The site on this 4'-phosphopantetheinyl transferase domain-containing protein, from unclassified Candidatus Omnitrophota, mixes nonpolar helical surface with charged side chains and exposed loop backbone. A binder must cover the former while compensating the polar groups for the water they lose.

Target sequence: MISNGVDLIELKKAKNIYRAHKRCLDSFFSLQEIAYIQKSRNAHERFAILLAAKESVFKAVCRLETGLSVFKDIEVVLERGNYFSVKFSGLSKKPKVAFSIIKNKKYVVVQCVGT

Starting minibinder, 94 residues: MTEAKRKARRIIRFALDIAPEMARDIGVPREIIEGQLERLLDEVEHGGENLDLKRVIQKVLEFLFLFYVHTDSPEMKRKAQRKMEVLRRMKEEL

All structures and effects on binding are computed, not measured, and reflect a prediction model's assessment of the interface. Each variant is built on and compared with the current lead, the best design so far.

## F65→W

F65→W is predicted to be severely damaging. On binder helix 3, phenylalanine lies against target I17, H21, F28 and F71. Tryptophan reaches further residues and hydrogen-bonds to target H21, but leaves I17, suggesting that the larger ring fits poorly despite touching more.

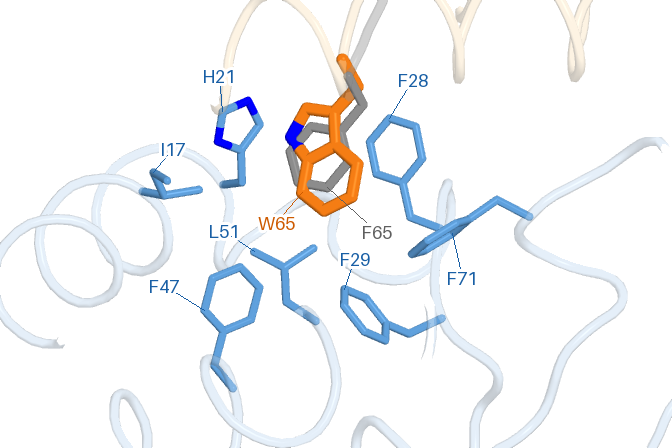
F65→W (old side chain gray, new orange) among target I17, H21, F28 and F71 (blue). Dashes in these pictures mark polar contacts in a single prediction; the text goes by what most predictions agree on, which may be fewer bonds.

## E31→M

With E31→M, predicted affinity rises, and the variant becomes the current lead. Neither side chain at this helix 2 position holds a target contact. Binder K59 and L61 newly meet target S69 and F28, respectively, so the benefit may be indirect.

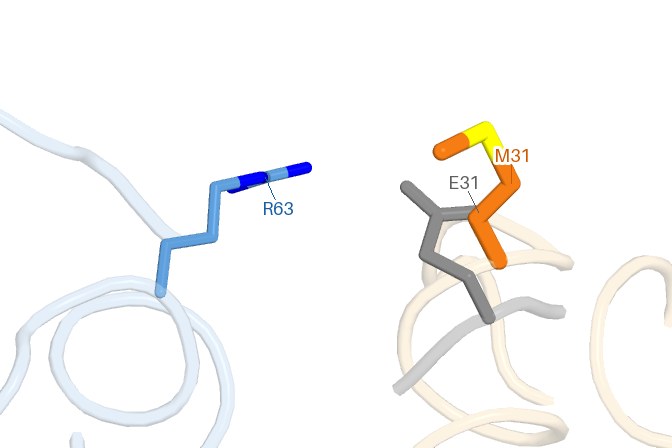
E31→M, shown with target R63.

## R55→L

The R55→L variant is predicted to bind more weakly. Arginine on helix 3 forms a salt bridge with target D73, whereas leucine only grazes target S69 and V70, probably too little to replace the charge pair.

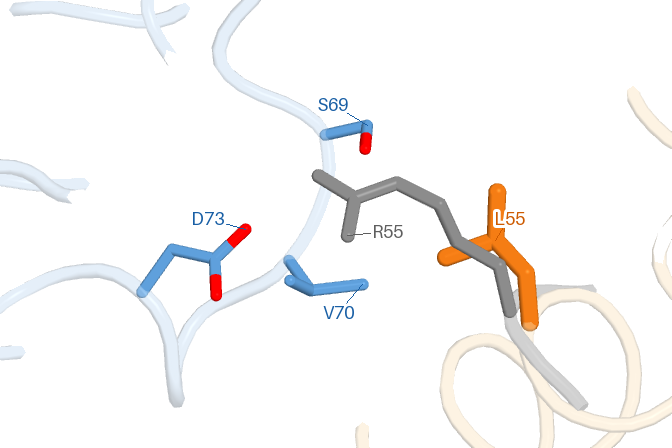
R55→L beside target S69, V70 and D73.

## E62→D/F65→Y/V69→A

Predicted affinity falls steeply with E62→D/F65→Y/V69→A. The original helix 3 residues bind the backbone of target F71 and K72 and cover target I17, F28 and L51. The variant cannot be placed reliably, so contacts cannot apportion the blame.

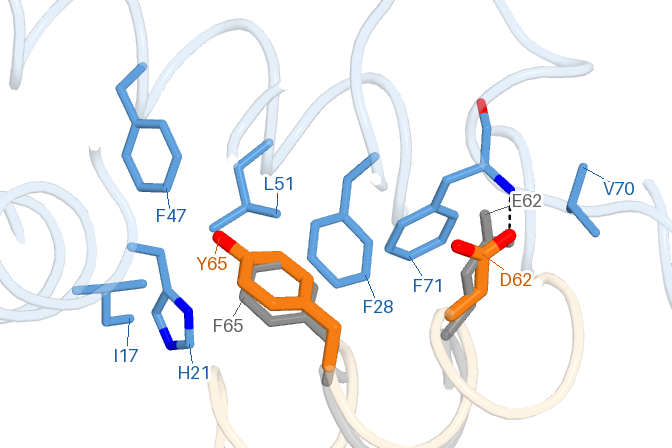
F65→Y and E62→D with target H21, F28, V70 and F71.

## I26→W

I26→W is predicted to be advantageous and is carried forward. Isoleucine on helix 1 offers only a backbone hydrogen bond to target K59. Tryptophan keeps it, rests against target E55, F58, K59 and V70, and hydrogen-bonds to E55. A broad ring bearing an NH donor appears well suited to this mixed surface.

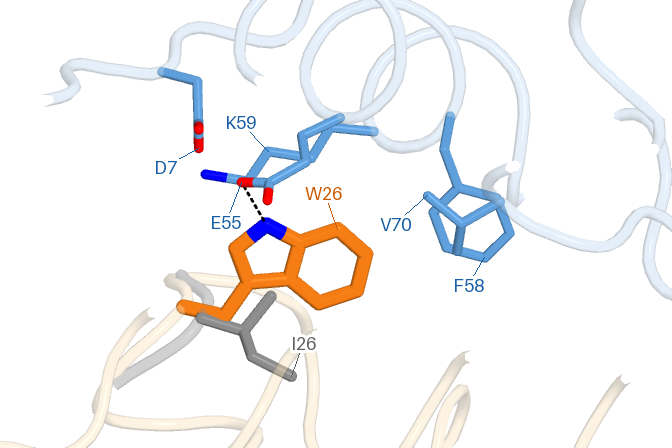
I26→W among target E55, F58, K59 and V70.

## E62→Q

E62→Q sharply lowers predicted affinity. Glutamate on helix 3 accepts hydrogen bonds from the backbone of target V70, F71 and K72; glutamine bonds to the backbone of target S27 instead. The loop's successive NH groups probably favor a carboxylate over a neutral amide of similar size.

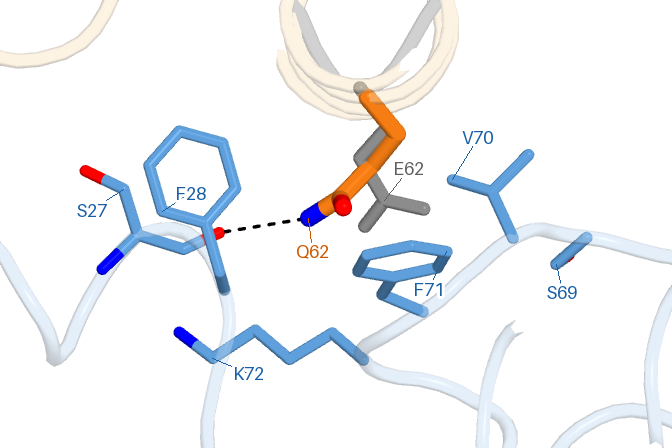
E62→Q with target S27, V70, F71 and K72.

## Q58→P/E62→R/F65→L

Much weaker binding is predicted for Q58→P/E62→R/F65→L. Proline loses the hydrogen bond to target S27 and may distort helix 3. Arginine trades the backbone bonds at target V70–K72 for one at S69, and leucine falls short of target I17. Any of these could contribute.

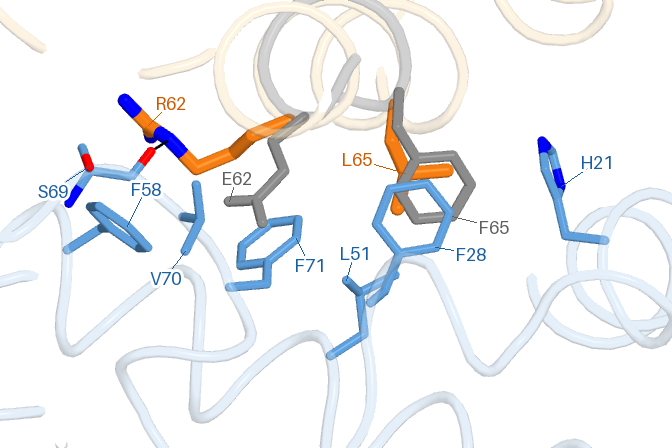
E62→R and F65→L near target F28, S69, V70 and F71.

## P29→E

P29→E is predicted to be tolerated, leaving the current lead unchanged. In this binder loop, proline's packing against target R63 gives way to a salt bridge, whose attraction may only offset the cost of desolvating the charges.

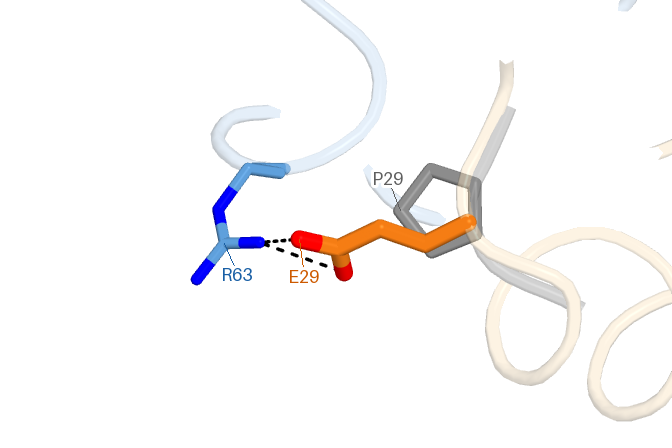
P29→E beside target R63.

## P29→E/L66→I/Q81→Y

The P29→E/L66→I/Q81→Y variant is predicted to bind more tightly and becomes the current lead. Glutamate again pairs with target R63. Isoleucine on helix 3 retains target V70 and F71 while withdrawing from the charged E55. On helix 4, where glutamine merely brushes target H21, tyrosine lies against it and hydrogen-bonds to the backbone of target A20. Since P29→E alone is neutral, the other mutations probably matter, but neither is isolated.

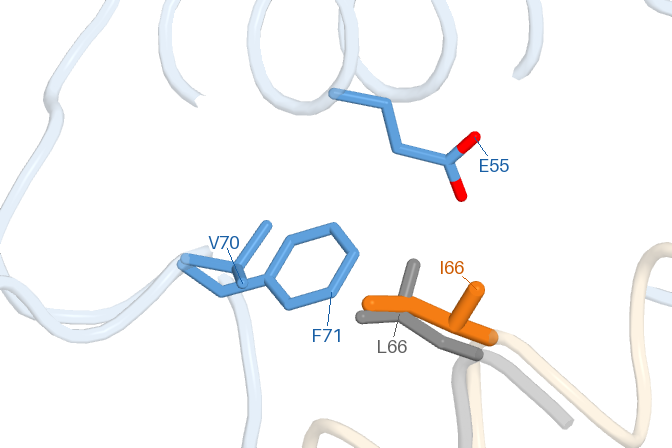
L66→I with target E55, V70 and F71.

## V69→K

Predicted affinity falls with V69→K. Lysine preserves valine's helix 3 contacts with target I17 and L51 and adds salt bridges to target D7 and E55. However, binder W26 loses target E55 and F58, suggesting that lysine and tryptophan compete for the acidic patch.

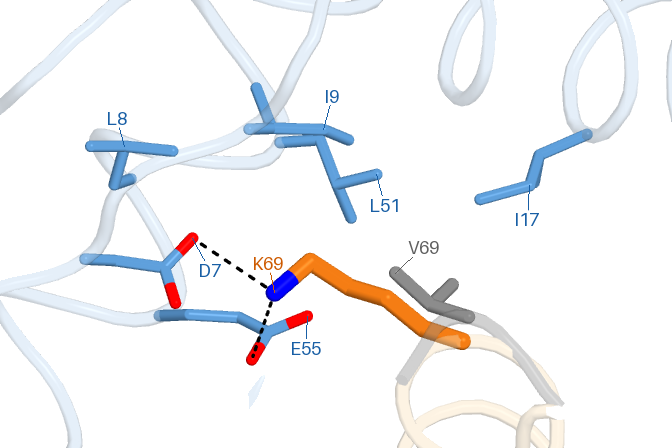
V69→K among target D7, I17, L51 and E55.

## Q58→H/K59→R/F65→I

Together, Q58→H/K59→R/F65→I are predicted to be highly damaging. Histidine keeps the bond to target S27, but arginine loses that to target G67, and isoleucine gives up target I17, L51 and F71. Poorer filling of the nonpolar pocket is one plausible cause.

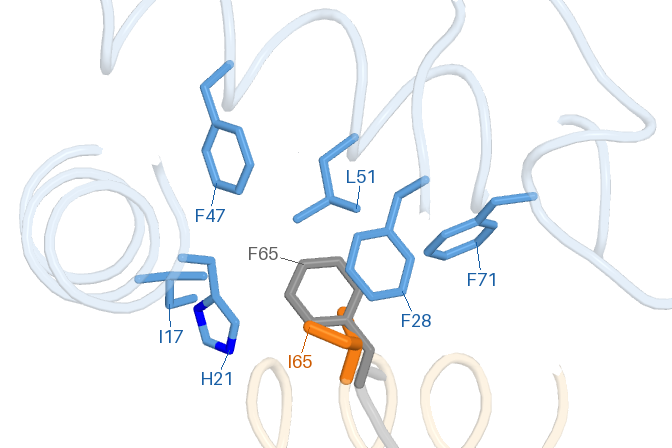
F65→I amid target I17, F28, L51 and F71.

## E62→A

The E62→A variant is predicted to bind more weakly. Alanine still touches target F71 but forfeits the hydrogen bonds to target S69–K72, again implicating the carboxylate. The contacts do not explain why the penalty is milder than glutamine's on an earlier lead.

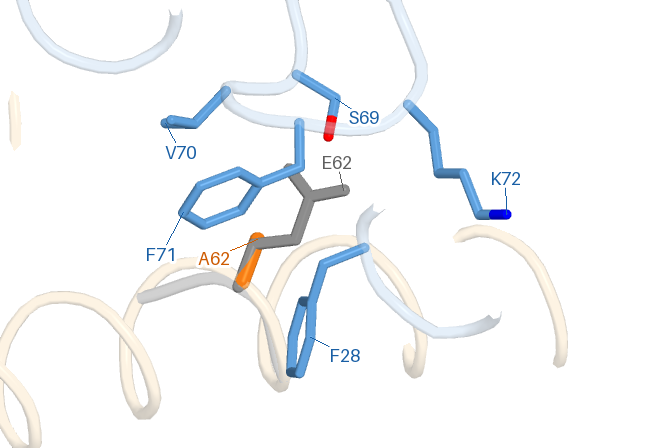
E62→A beside target F28 and S69–K72.

## W26→I

Reverting through W26→I causes a large fall in predicted affinity. Tryptophan here hydrogen-bonds to target D7 and E55 and covers target F58 and K59; isoleucine makes no lasting contact. Binder V28, E29 and I32 also lose partners, as though the ring anchors this whole segment.

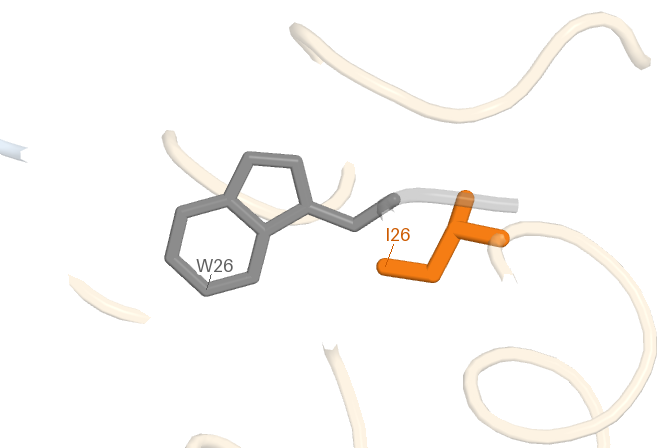
W26→I, with the old binder laid onto the new pose and no target residue near enough to draw.

## I66→G

I66→G is predicted to be strongly damaging. Packing against target V70 and F71 disappears, and binder W26 loses target E55 and F58. Glycine probably leaves a cavity and may also loosen helix 3.

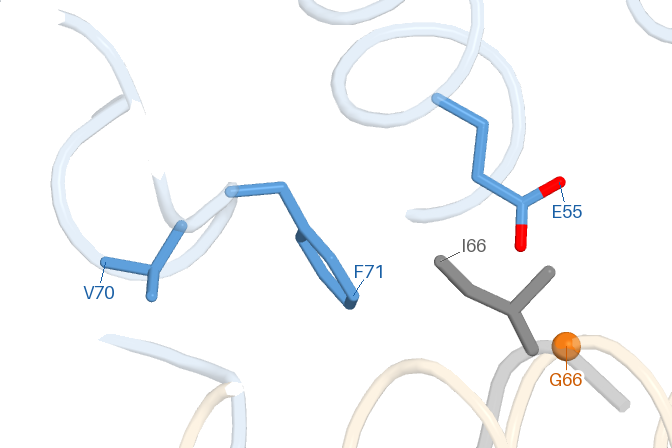
I66→G with target E55, V70 and F71.

## R39→W/F65→Y/R88→Q

For R39→W/F65→Y/R88→Q, predicted affinity drops greatly. In the current lead, R39 on helix 2 skims target T66, F65 fills its pocket, and R88 on helix 4 meets target C24. No dependable pose emerges. The earlier variant containing F65→Y shares this fate, which casts suspicion on the added hydroxyl without isolating it.

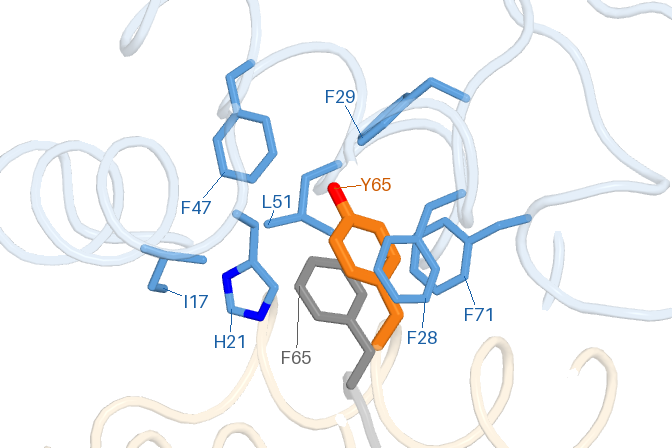
F65→Y, laid onto the earlier design's pose, among target I17, F28, F47 and L51.

## L61→F/E62→D/M84→I

The L61→F/E62→D/M84→I variant is predicted to bind far more weakly. Phenylalanine maintains leucine's contact with target F28, but isoleucine on helix 4 loses methionine's. Of glutamate's hydrogen bonds, aspartate keeps only that to target F71, presumably because it is shorter.

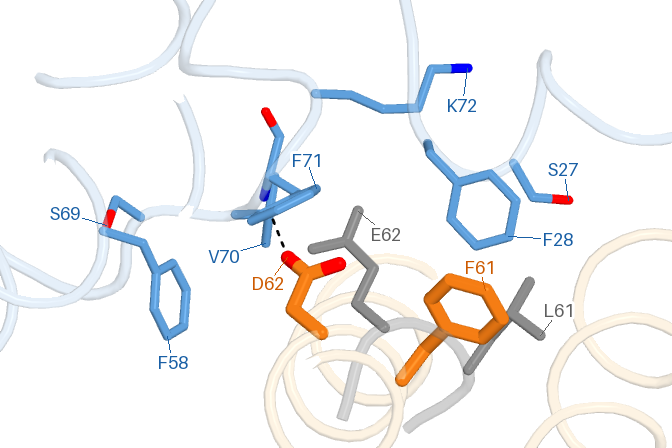
E62→D and L61→F near target S27, F28, V70 and F71.

## K59→H/E62→D/T71→Q

K59→H/E62→D/T71→Q is predicted to be damaging. Histidine exchanges the bond to target G67 for packing against L68 and V70, while glutamine loses threonine's glancing contact with target K13. Aspartate again hydrogen-bonds only to target F71, though its share of the loss is unresolved.

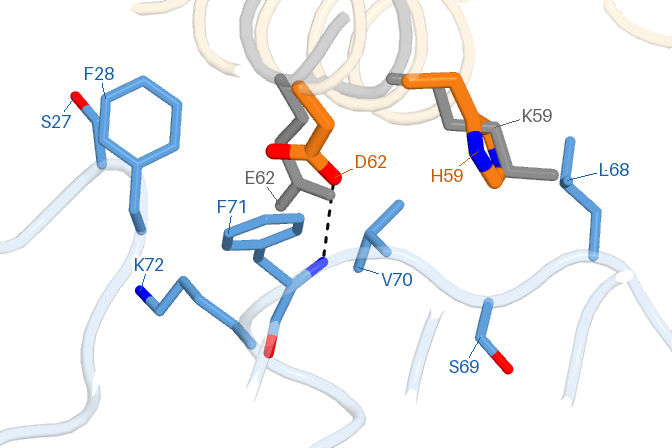
E62→D and K59→H along target L68–K72.

## Y81→F

Predicted affinity is essentially unchanged by Y81→F, and the current lead stands. Phenylalanine stays against target H21 without tyrosine's bond to target A20, so the hydroxyl appears dispensable.

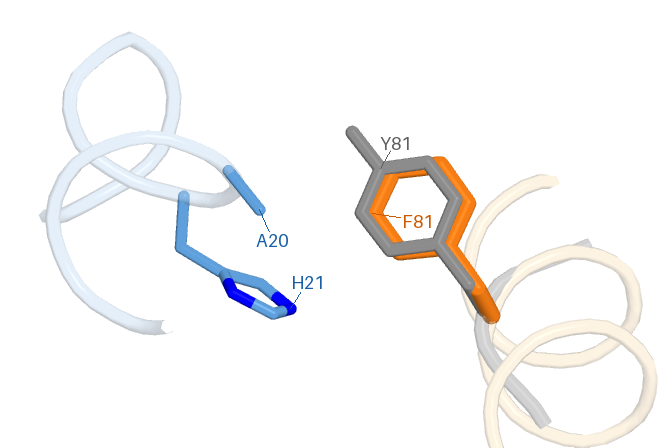
Y81→F beside target A20 and H21.

## The resulting interface

The best design carries I26→W/P29→E/E31→M/L66→I/Q81→Y and is predicted to bind much more tightly than the start, with a confidently modelled interface.

Final sequence: MTEAKRKARRIIRFALDIAPEMARDWGVERMIIEGQLERLLDEVEHGGENLDLKRVIQKVLEFLFIFYVHTDSPEMKRKAYRKMEVLRRMKEEL

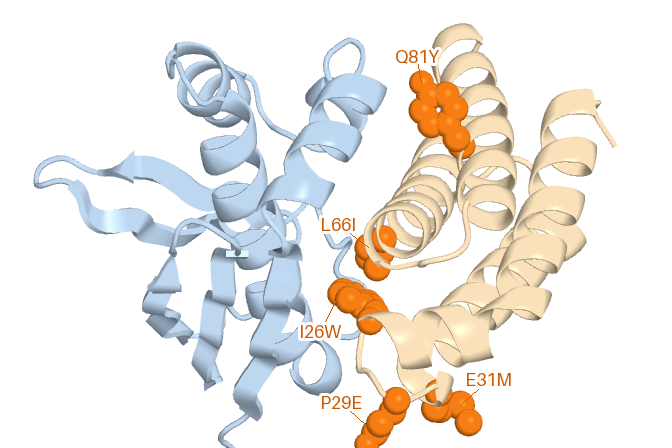
The final complex, with the target pale blue, the binder pale orange and side chains that differ from the start as orange spheres.

The predictions favor an interface carried by binder helix 3. It needs glutamate at 62 to reach the backbone of target V70–K72, phenylalanine at 65 for the pocket around target F28, and an aliphatic side chain at 66 against target V70 and F71. On helix 1, tryptophan at 26 adds a second anchor, combining packing with hydrogen bonding to target D7 and E55. Arginine at binder 55 and valine at 69 are worth keeping, and either tyrosine or phenylalanine serves at 81.

The predictions disfavor neutralizing binder position 62, enlarging 65 to tryptophan, emptying 66, or placing lysine at 69. Shortening or reversing the charge at 62 and making other substitutions at 65 also look unfavorable, although these occur only in combination. Added contacts appear to be worth little when they disturb the existing anchors.